# Designing a minibinder for an actinomycete transcriptional repressor

Our target is a transcriptional repressor from Actinomycetes, possibly just one domain of it.

Target sequence: MTGRRDDVRRALSTTDGFRSAQDIYADLRAAGSRIGLTTVYRALQVLSDSGEVDVLRTDEGEAVYRACRTDEHHHHLVCRVCGRTVEIEGPAVEKWAEAIGAEHGFRDVTHTVEVFGTCSNH

Starting binder: SRRRELRRIREKIAEILYAFAEEGEEAADRAFEDYQRLVDELGRRDREVRRLFRRFDRIFEELIREEDAAQ

This is the structural model for those sequences.
């Protein structure tokens, strides 16, 4: 199914924002692909596991995907309407996470932070 | 009415999950297309419809992951 996975990868690469699996499916079908829904989900799972796509969960639980743009880990500000994404740095959050870990005797602390909103285009 | 519309959507979601579990991926794809047509027909973008869809998305991801792990 590598050809189908390539189709999904290309669909993600033509968009700068985060997209749900249903959005990706709908885009591929509109472009004439005969791809199945389960194939889209499987492709996204494989691409995510291999690190080729970024995955975020919205505050309402939906998984949204984007082709990886950078090797550095940054936090994201994401429009929940159109998927527009701004990469942001949060040194205060980093310091807080490190401090809380040290306070409780943890080392090698990691964290995830994503920020969701509605951009001005809506 | 709105209650009836949400029930129809929930029923279509249940049909997709049943088809995936009991009939196969082609049947699940067909049921999903029926669901998409229903959502388009109703023209709904309200919060409750989207909440039902997102719950389905999460369940379906888990089912696919479990099936692939079993193989």
């Amino acid at each position: 199914m590598t050809g189908r996975r390539d189709d999904v990868r290309r669909a993600l690469s033509t968009t700068d924002g985060f997209r749900s699996a249903q959005d990706i499916y709908a885009d591929l079908r509109a472009a004439g692909s005969r791809i199945g829904l389960t194939t889209v989900y499987r492709a996204l799972q494989v691409l995510s596991d291999s690190g080729e796509v970024d995955v975020l969960r919205t505050d309402e639980g939906e998984a949204v995907y984007r082709a990886c743009r950078t090797d550095e880990h940054h936090h994201h500000l994401v429009c929940r309407v159109c998927g527009r994404t701004v990469e942001i740095e949060g040194p205060a959050v980093e310091k807080w996470a490190e401090a809380i870990g040290a306070e409780h005797g943890f080392r090698d602390v990691t964290h995830t932070v994503e920020v969701f909103g509605t951009c001005s285009n809506h | 009415s709105r209650r009836r519309e949400l029930r129809r959507i929930r029923e279509k979601i249940a049909e997709i999950l049943y088809a995936f579990a009991e009939e196969g991926e082609e049947a699940a794809d067909r049921a999903f297309e029926d669901y998409q047509r229903l959502v388009d027909e109703l023209g709904r973008r309200d919060r409750e419809v989207r909440r039902l869809f997102r719950r389905f998305d999460r369940i379906f991801e888990e089912l696919i992951r479990e099936e692939d792990a079993a193989q």

Every structure here is computed, and every statement about binding rests on a predicted score for the interface, with nothing measured.

## Along the binder's third helix

We begin with valine in place of the binder's Ile64, and predicted binding is essentially unchanged. Isoleucine rests against the target's Thr38, Tyr41 and Arg42. The smaller valine loses Thr38 but keeps the other two, which seems to be enough. The starting design remains the parent, the best so far on which each variant is built.

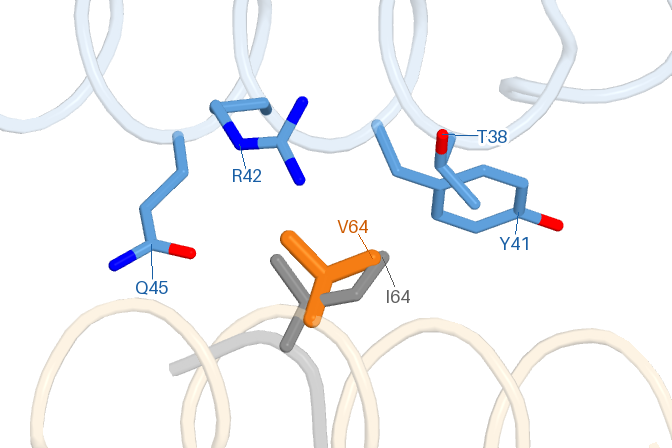
Valine in place of binder Ile64 near the target's Thr38, Tyr41, Arg42 and Gln45, with the old side chain gray, the new one orange and target residues blue. Throughout, dashed lines are the polar contacts of just the one model drawn; a bond that most other predictions lack is treated as absent in the text.

Alanine in place of the binder's Arg65 also scores level with the parent. Arginine lies against the target's Gln45, whereas alanine hardly reaches it, so that contact appears to be worth little.

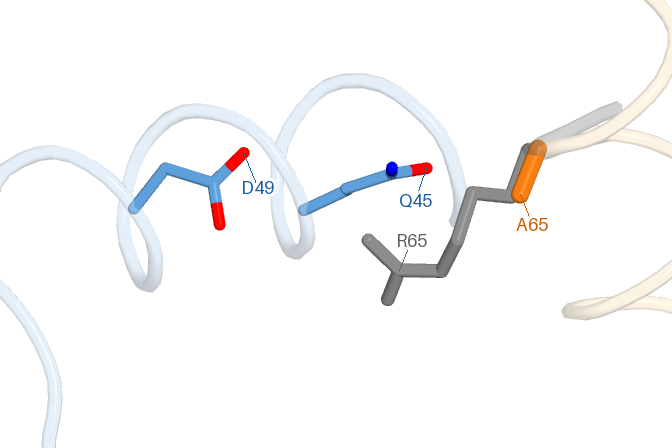
Alanine in place of binder Arg65, with the target's Gln45 and Asp49.

Now take two binder swaps together, leucine in place of Arg54 and aspartate in place of Arg65. The score hardly moves. Leucine still lies against the target's Glu60 and Glu62 but gives up the salt bridge to Glu60, and aspartate only grazes its Gln45. Neither arginine looks essential, and the parent stays.

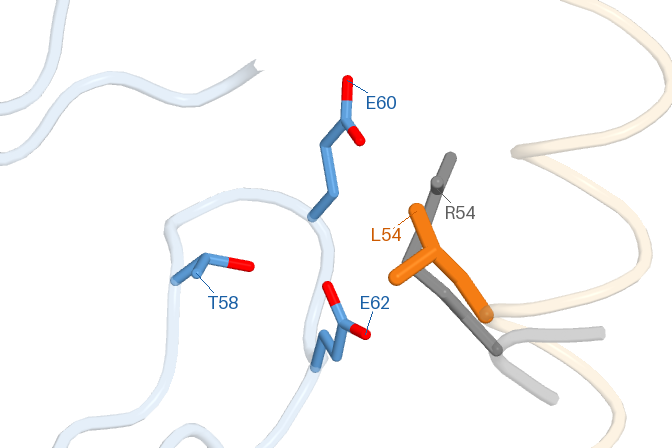
Leucine in place of binder Arg54, with the target's Thr58, Glu60 and Glu62.

Arginine in place of the binder's Phe53 is predicted to strengthen binding greatly. Phenylalanine simply leans on the target's Gln22. Arginine keeps that contact, hydrogen bonds with Gln22 and forms a salt bridge to the neighboring Asp23. The binder's Tyr35 now hydrogen bonds to Gln22 as well. This polar, acidic patch probably suits a long, positive hydrogen bond donor better than a nonpolar ring. The variant becomes the parent.

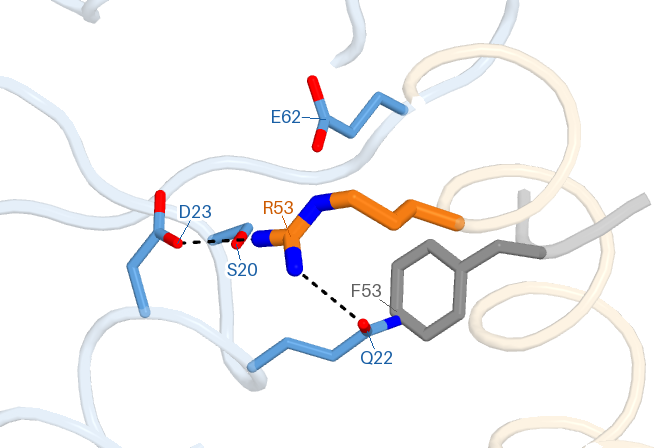
Arginine in place of binder Phe53, with the target's Ser20, Gln22, Asp23 and Glu62.

## Around the target's Leu37 and Glu60

With histidine in place of Phe56 and valine in place of Phe60, the binder is far inferior by the score. In the parent, Phe56 touches the target's Gln22, and Phe60 covers its Leu37, Thr38 and Tyr41. The variant cannot be placed reliably on the target, so we have no new contacts to read. Losing hydrophobic surface is a plausible cause, though we cannot divide the blame between the swaps.

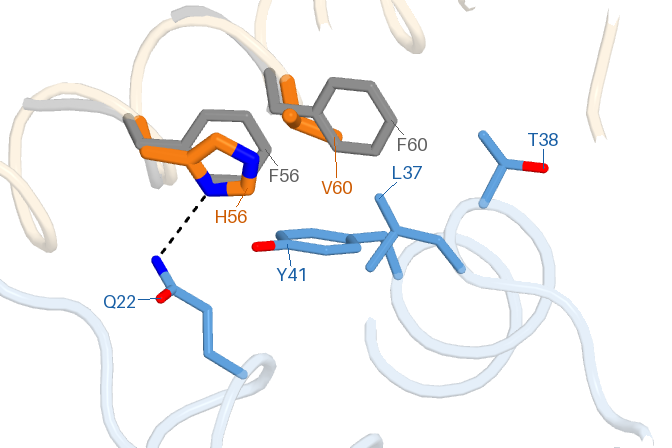
Histidine in place of binder Phe56 and valine in place of Phe60, with the target's Gln22, Leu37, Thr38 and Tyr41.

Tryptophan in place of Ile16, on the binder's first helix, is predicted to weaken binding sharply. Both side chains only brush the target's Leu37, so the direct contacts do not explain it. Perhaps the bulky ring disturbs the packing of the binder's own helices.

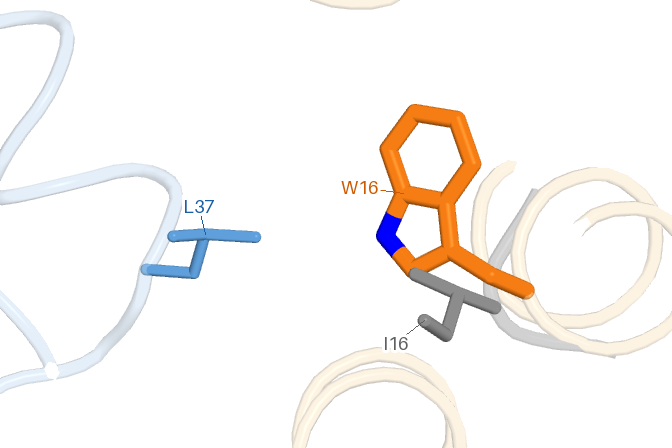
Tryptophan in place of binder Ile16, with the target's Leu37.

Next come histidine in place of Arg45, in a binder loop, and serine in place of Arg54. This pair is superior by the score. Histidine stays against the target's Val81 and His122 but loses the hydrogen bond to His122. Serine stays against its Glu60 and Glu62 without the salt bridge.

The gains appear elsewhere: the binder's Arg53 adds a salt bridge to the target's Glu62, while binder Glu33 and Gln36 hydrogen bond to target Tyr25 and the backbone of Gln22, respectively. A small serine may leave Arg53 more room, but neither swap is tested alone. We carry both forward.

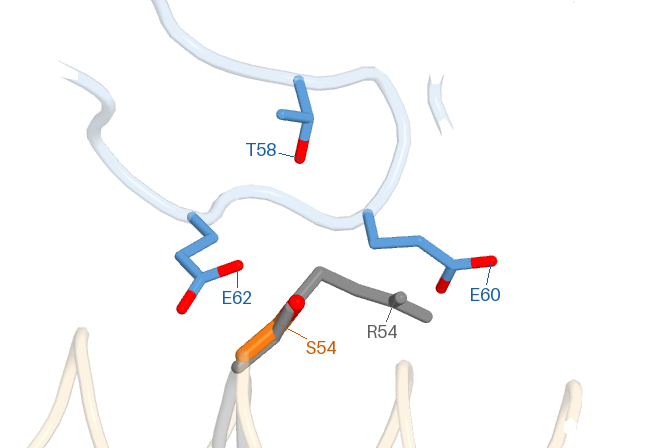
Serine in place of binder Arg54, with the target's Thr58, Glu60 and Glu62.

## Beside the target's Tyr41 and Gln22

Serine in place of the binder's Ile64 brings a large drop in predicted binding. Isoleucine sits snugly on the target's Thr38 and Tyr41; serine makes only glancing contact, and the salt bridge from binder Asp68 to target Arg42 disappears. Since valine was tolerated, this position seems to need some nonpolar bulk.

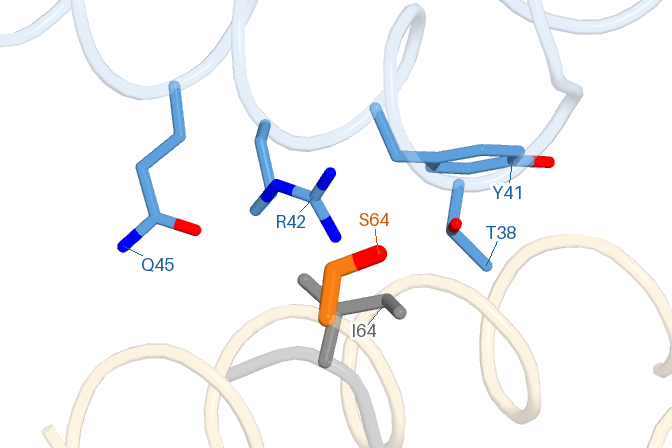
Serine in place of binder Ile64, with the target's Thr38, Tyr41, Arg42 and Gln45.

Tyrosine in place of Phe32, on the binder's second helix, makes no real difference to the score. The ring still nestles against the target's Gln22, Tyr25 and Leu37, and its hydroxyl adds a hydrogen bond to Gln22. However, the contacts just gained by binder Glu33, Gln36 and Arg53 are lost, which may cancel the benefit. We keep phenylalanine.

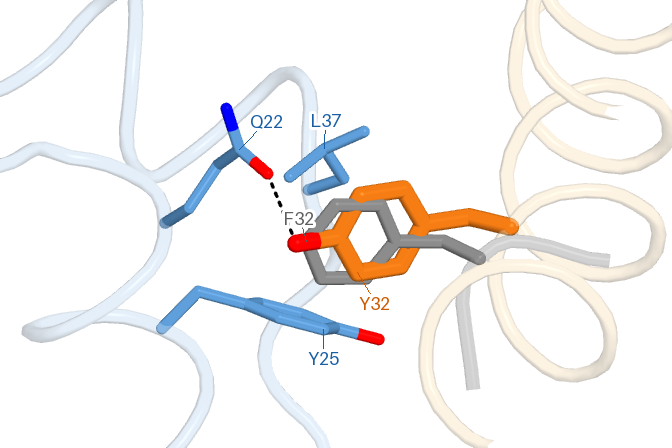
Tyrosine in place of binder Phe32, with the target's Gln22, Tyr25 and Leu37.

Histidine in place of Arg58, together with aspartate in place of Glu61, is predicted to strengthen binding. The binder's Arg58 only skims the target's Arg57 and Gly61, and histidine makes no lasting contact. At binder position 61, aspartate stays on the target's Tyr41 and trades a salt bridge to its Arg57 for an added hydrogen bond to Gln45.

The binder's Ser54 also gains hydrogen bonds to the backbone of target Glu60 and Glu62. The shorter side chains may let the helix settle closer, although we cannot yet separate their effects. This is our new parent.

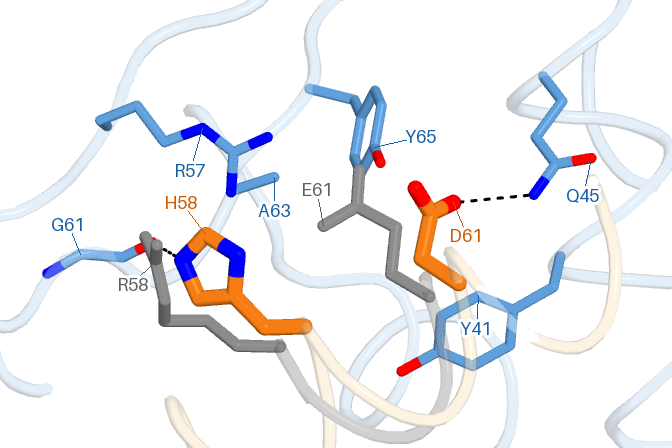
Aspartate in place of binder Glu61 and histidine in place of Arg58, with target residues including Tyr41, Gln45, Arg57 and Gly61.

Putting arginine back in place of the binder's His58, with valine in place of Ile64, leaves predicted binding about where it was. Arginine scarcely touches the target's Glu60, while valine holds Thr38, Tyr41 and Arg42 and also meets Gln45. This hints that Asp61 matters more than His58 in the previous gain. Neither swap is kept.

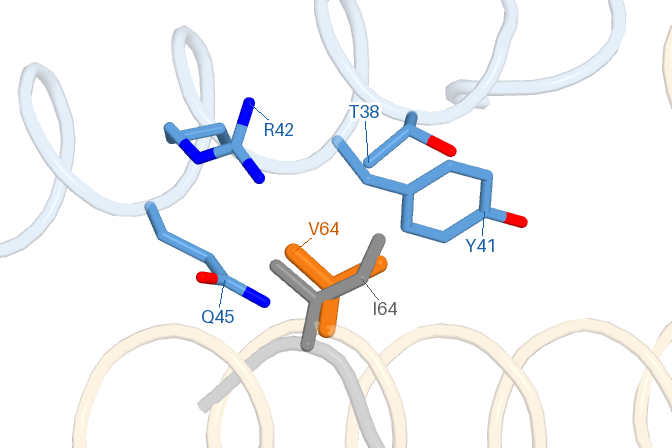
Valine in place of binder Ile64, with the target's Thr38, Tyr41, Arg42 and Gln45.

## Around the target's Glu62 and Thr38

Aspartate in place of the binder's Arg53 is inferior by the score. Arginine here hydrogen bonds with the target's Ser20 and Gln22 and forms salt bridges to Asp23 and Glu62. Aspartate manages a hydrogen bond to Gln22, but loses the bridges and puts negative charge beside Glu62. That supports the idea that this site prefers a long, positive side chain.

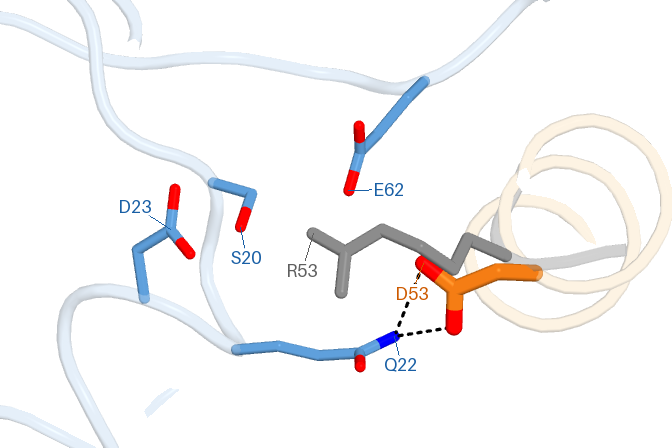
Aspartate in place of binder Arg53, with the target's Ser20, Gln22, Asp23 and Glu62.

Give the binder lysine in place of Glu25 and tyrosine in place of Asp57, and binding is predicted to weaken greatly. Lysine turns a salt bridge with the target's Arg42 into a meeting of positive charges. The binder's Asp57 hydrogen bonds to target Tyr41 and the backbone of Ala63; tyrosine gives up both, bonding to target Tyr65 instead. The binder's Arg53 also loses its bridge to Glu62. Either swap could be responsible.

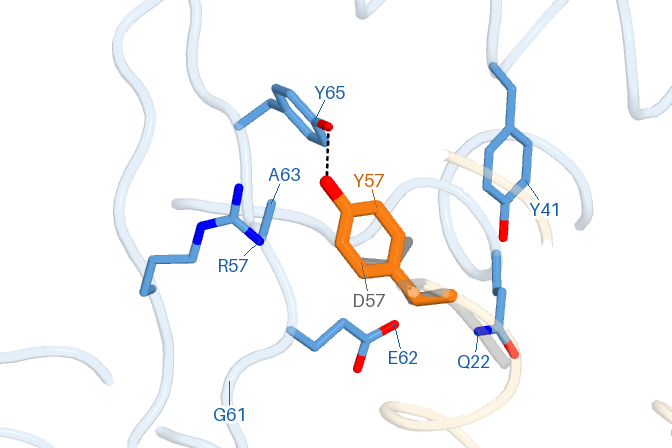
Tyrosine in place of binder Asp57, with target residues including Tyr41, Glu62, Ala63 and Tyr65.

Tyrosine in place of the binder's Phe20 is neither superior nor inferior by the score. It makes fuller contact with the target's Thr38, which phenylalanine only grazes, and binder Glu25 gains a hydrogen bond to that threonine. These additions evidently count for little, and the parent stands.

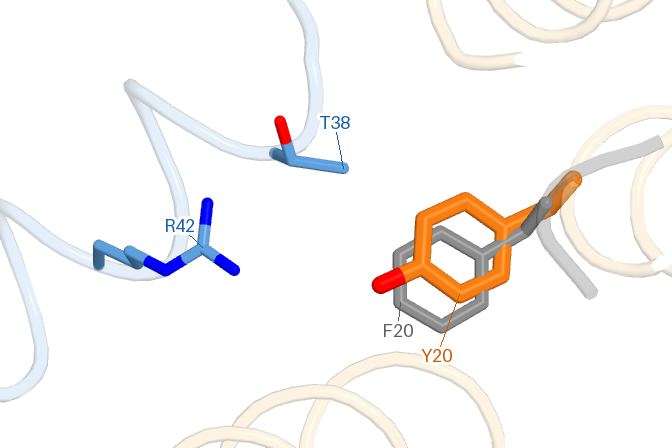
Tyrosine in place of binder Phe20, with the target's Thr38 and Arg42.

A variant with lysine in place of Arg50 and tyrosine in place of Asp57 is far inferior by the score. The binder's new lysine preserves the salt bridge to target Glu60, so that swap looks mild. Tyrosine again forfeits the hydrogen bonds to the target's Tyr41 and Ala63, and binder Arg53 again stops packing against Gln22. Tyrosine is the likely culprit in both variants, perhaps too large for this spot, though it is never tested alone.

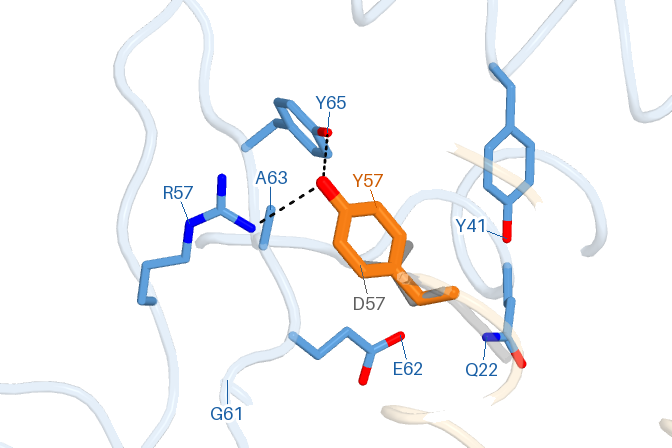
Tyrosine in place of binder Asp57, with target residues including Gln22, Tyr41, Ala63 and Tyr65.

## The binder's second helix and the margins

Aspartate in place of Glu33 and asparagine in place of His45 leave the binder's score much the same. The shorter acid keeps the hydrogen bond to the target's Tyr25 and the salt bridge to its Arg29, and asparagine touches Val81 as histidine does. With the same interactions preserved, a tie makes sense, and we stay with the parent.

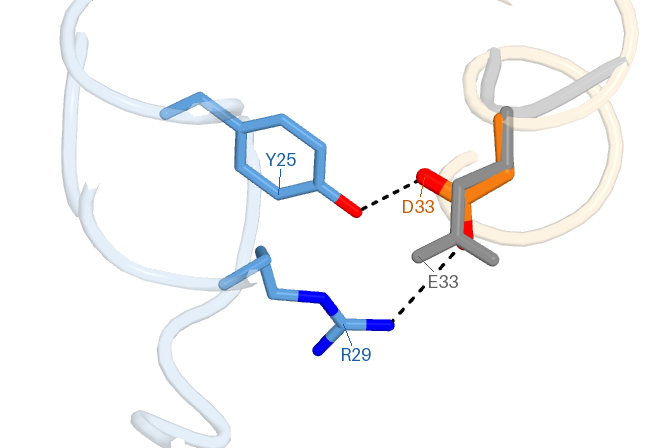
Aspartate in place of binder Glu33, with the target's Tyr25 and Arg29.

Valine in place of the binder's Asp29 is predicted to weaken binding severely. Aspartate lies against the target's Gly36 and hydrogen bonds to the backbone of Leu37, probably capping the start of a target helix. Valine's side chain cannot accept that bond and makes only faint contact. The binder's Glu25 takes up contacts with Gly36 and Leu37, but apparently cannot compensate.

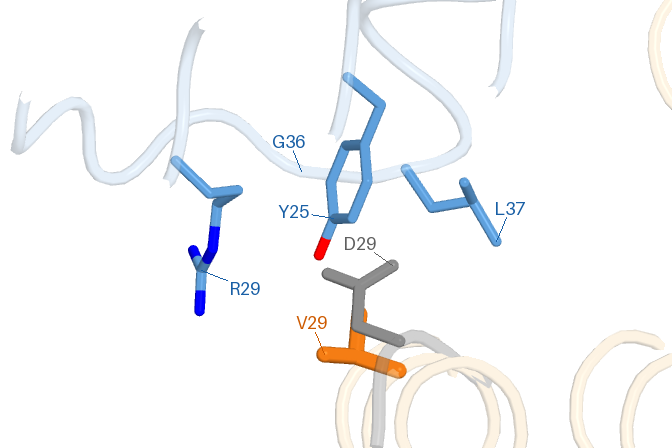
Valine in place of binder Asp29, with the target's Tyr25, Arg29, Gly36 and Leu37.

With asparagine in place of both Arg47 and His58 on the binder, predicted binding holds steady. Position 47 loses a faint contact with the target's Glu60, while Asn58 gains hydrogen bonds to its Arg57 and the backbone of Gly61. Such bonds at the margin may do little more than replace bonds to water. The parent is retained.

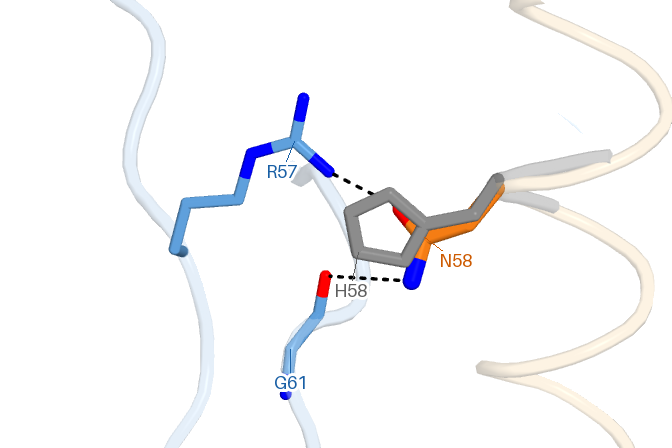
Asparagine in place of binder His58, with the target's Arg57 and Gly61.

## The whole interface

The best design carries five swaps: histidine in place of Arg45, arginine in place of Phe53, serine in place of Arg54, histidine in place of Arg58 and aspartate in place of Glu61. It is far superior to the start by the score, and its interface is predicted with confidence.

Final binder: SRRRELRRIREKIAEILYAFAEEGEEAADRAFEDYQRLVDELGRHDREVRRLRSRFDHIFDELIREEDAAQ

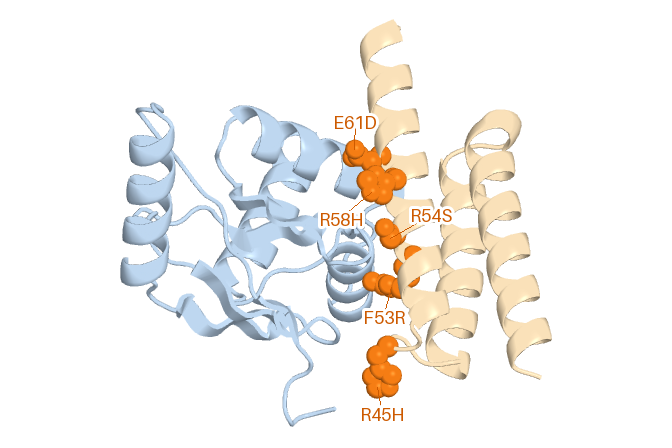
The final complex, with the target pale blue, the binder pale orange and side chains that differ from the start as orange spheres.

So what does this target want? The predictions favor a hydrophobic center over its Leu37, Thr38 and Tyr41: an aromatic ring at binder position 32, phenylalanines at 56 and 60, and isoleucine or valine at 64.

Around that center, they favor well-placed polar groups. Binder Arg53, reaching the target's Gln22, Asp23 and Glu62, gives the clearest gain. Binder Asp29 meets the backbone of target Leu37, and binder Asp57 probably matters for its bonds to target Tyr41 and Ala63. Short polar residues at binder positions 54 and 61 accompany further gains, and acids at 25 and 33 complement the target's Arg42 and Arg29. Binder positions 47, 58 and 65 appear more forgiving.

On the binder, the predictions argue against tryptophan at 16, valine at 29, aspartate at 53, serine at 64, replacing both central phenylalanines with smaller residues, and probably tyrosine at 57.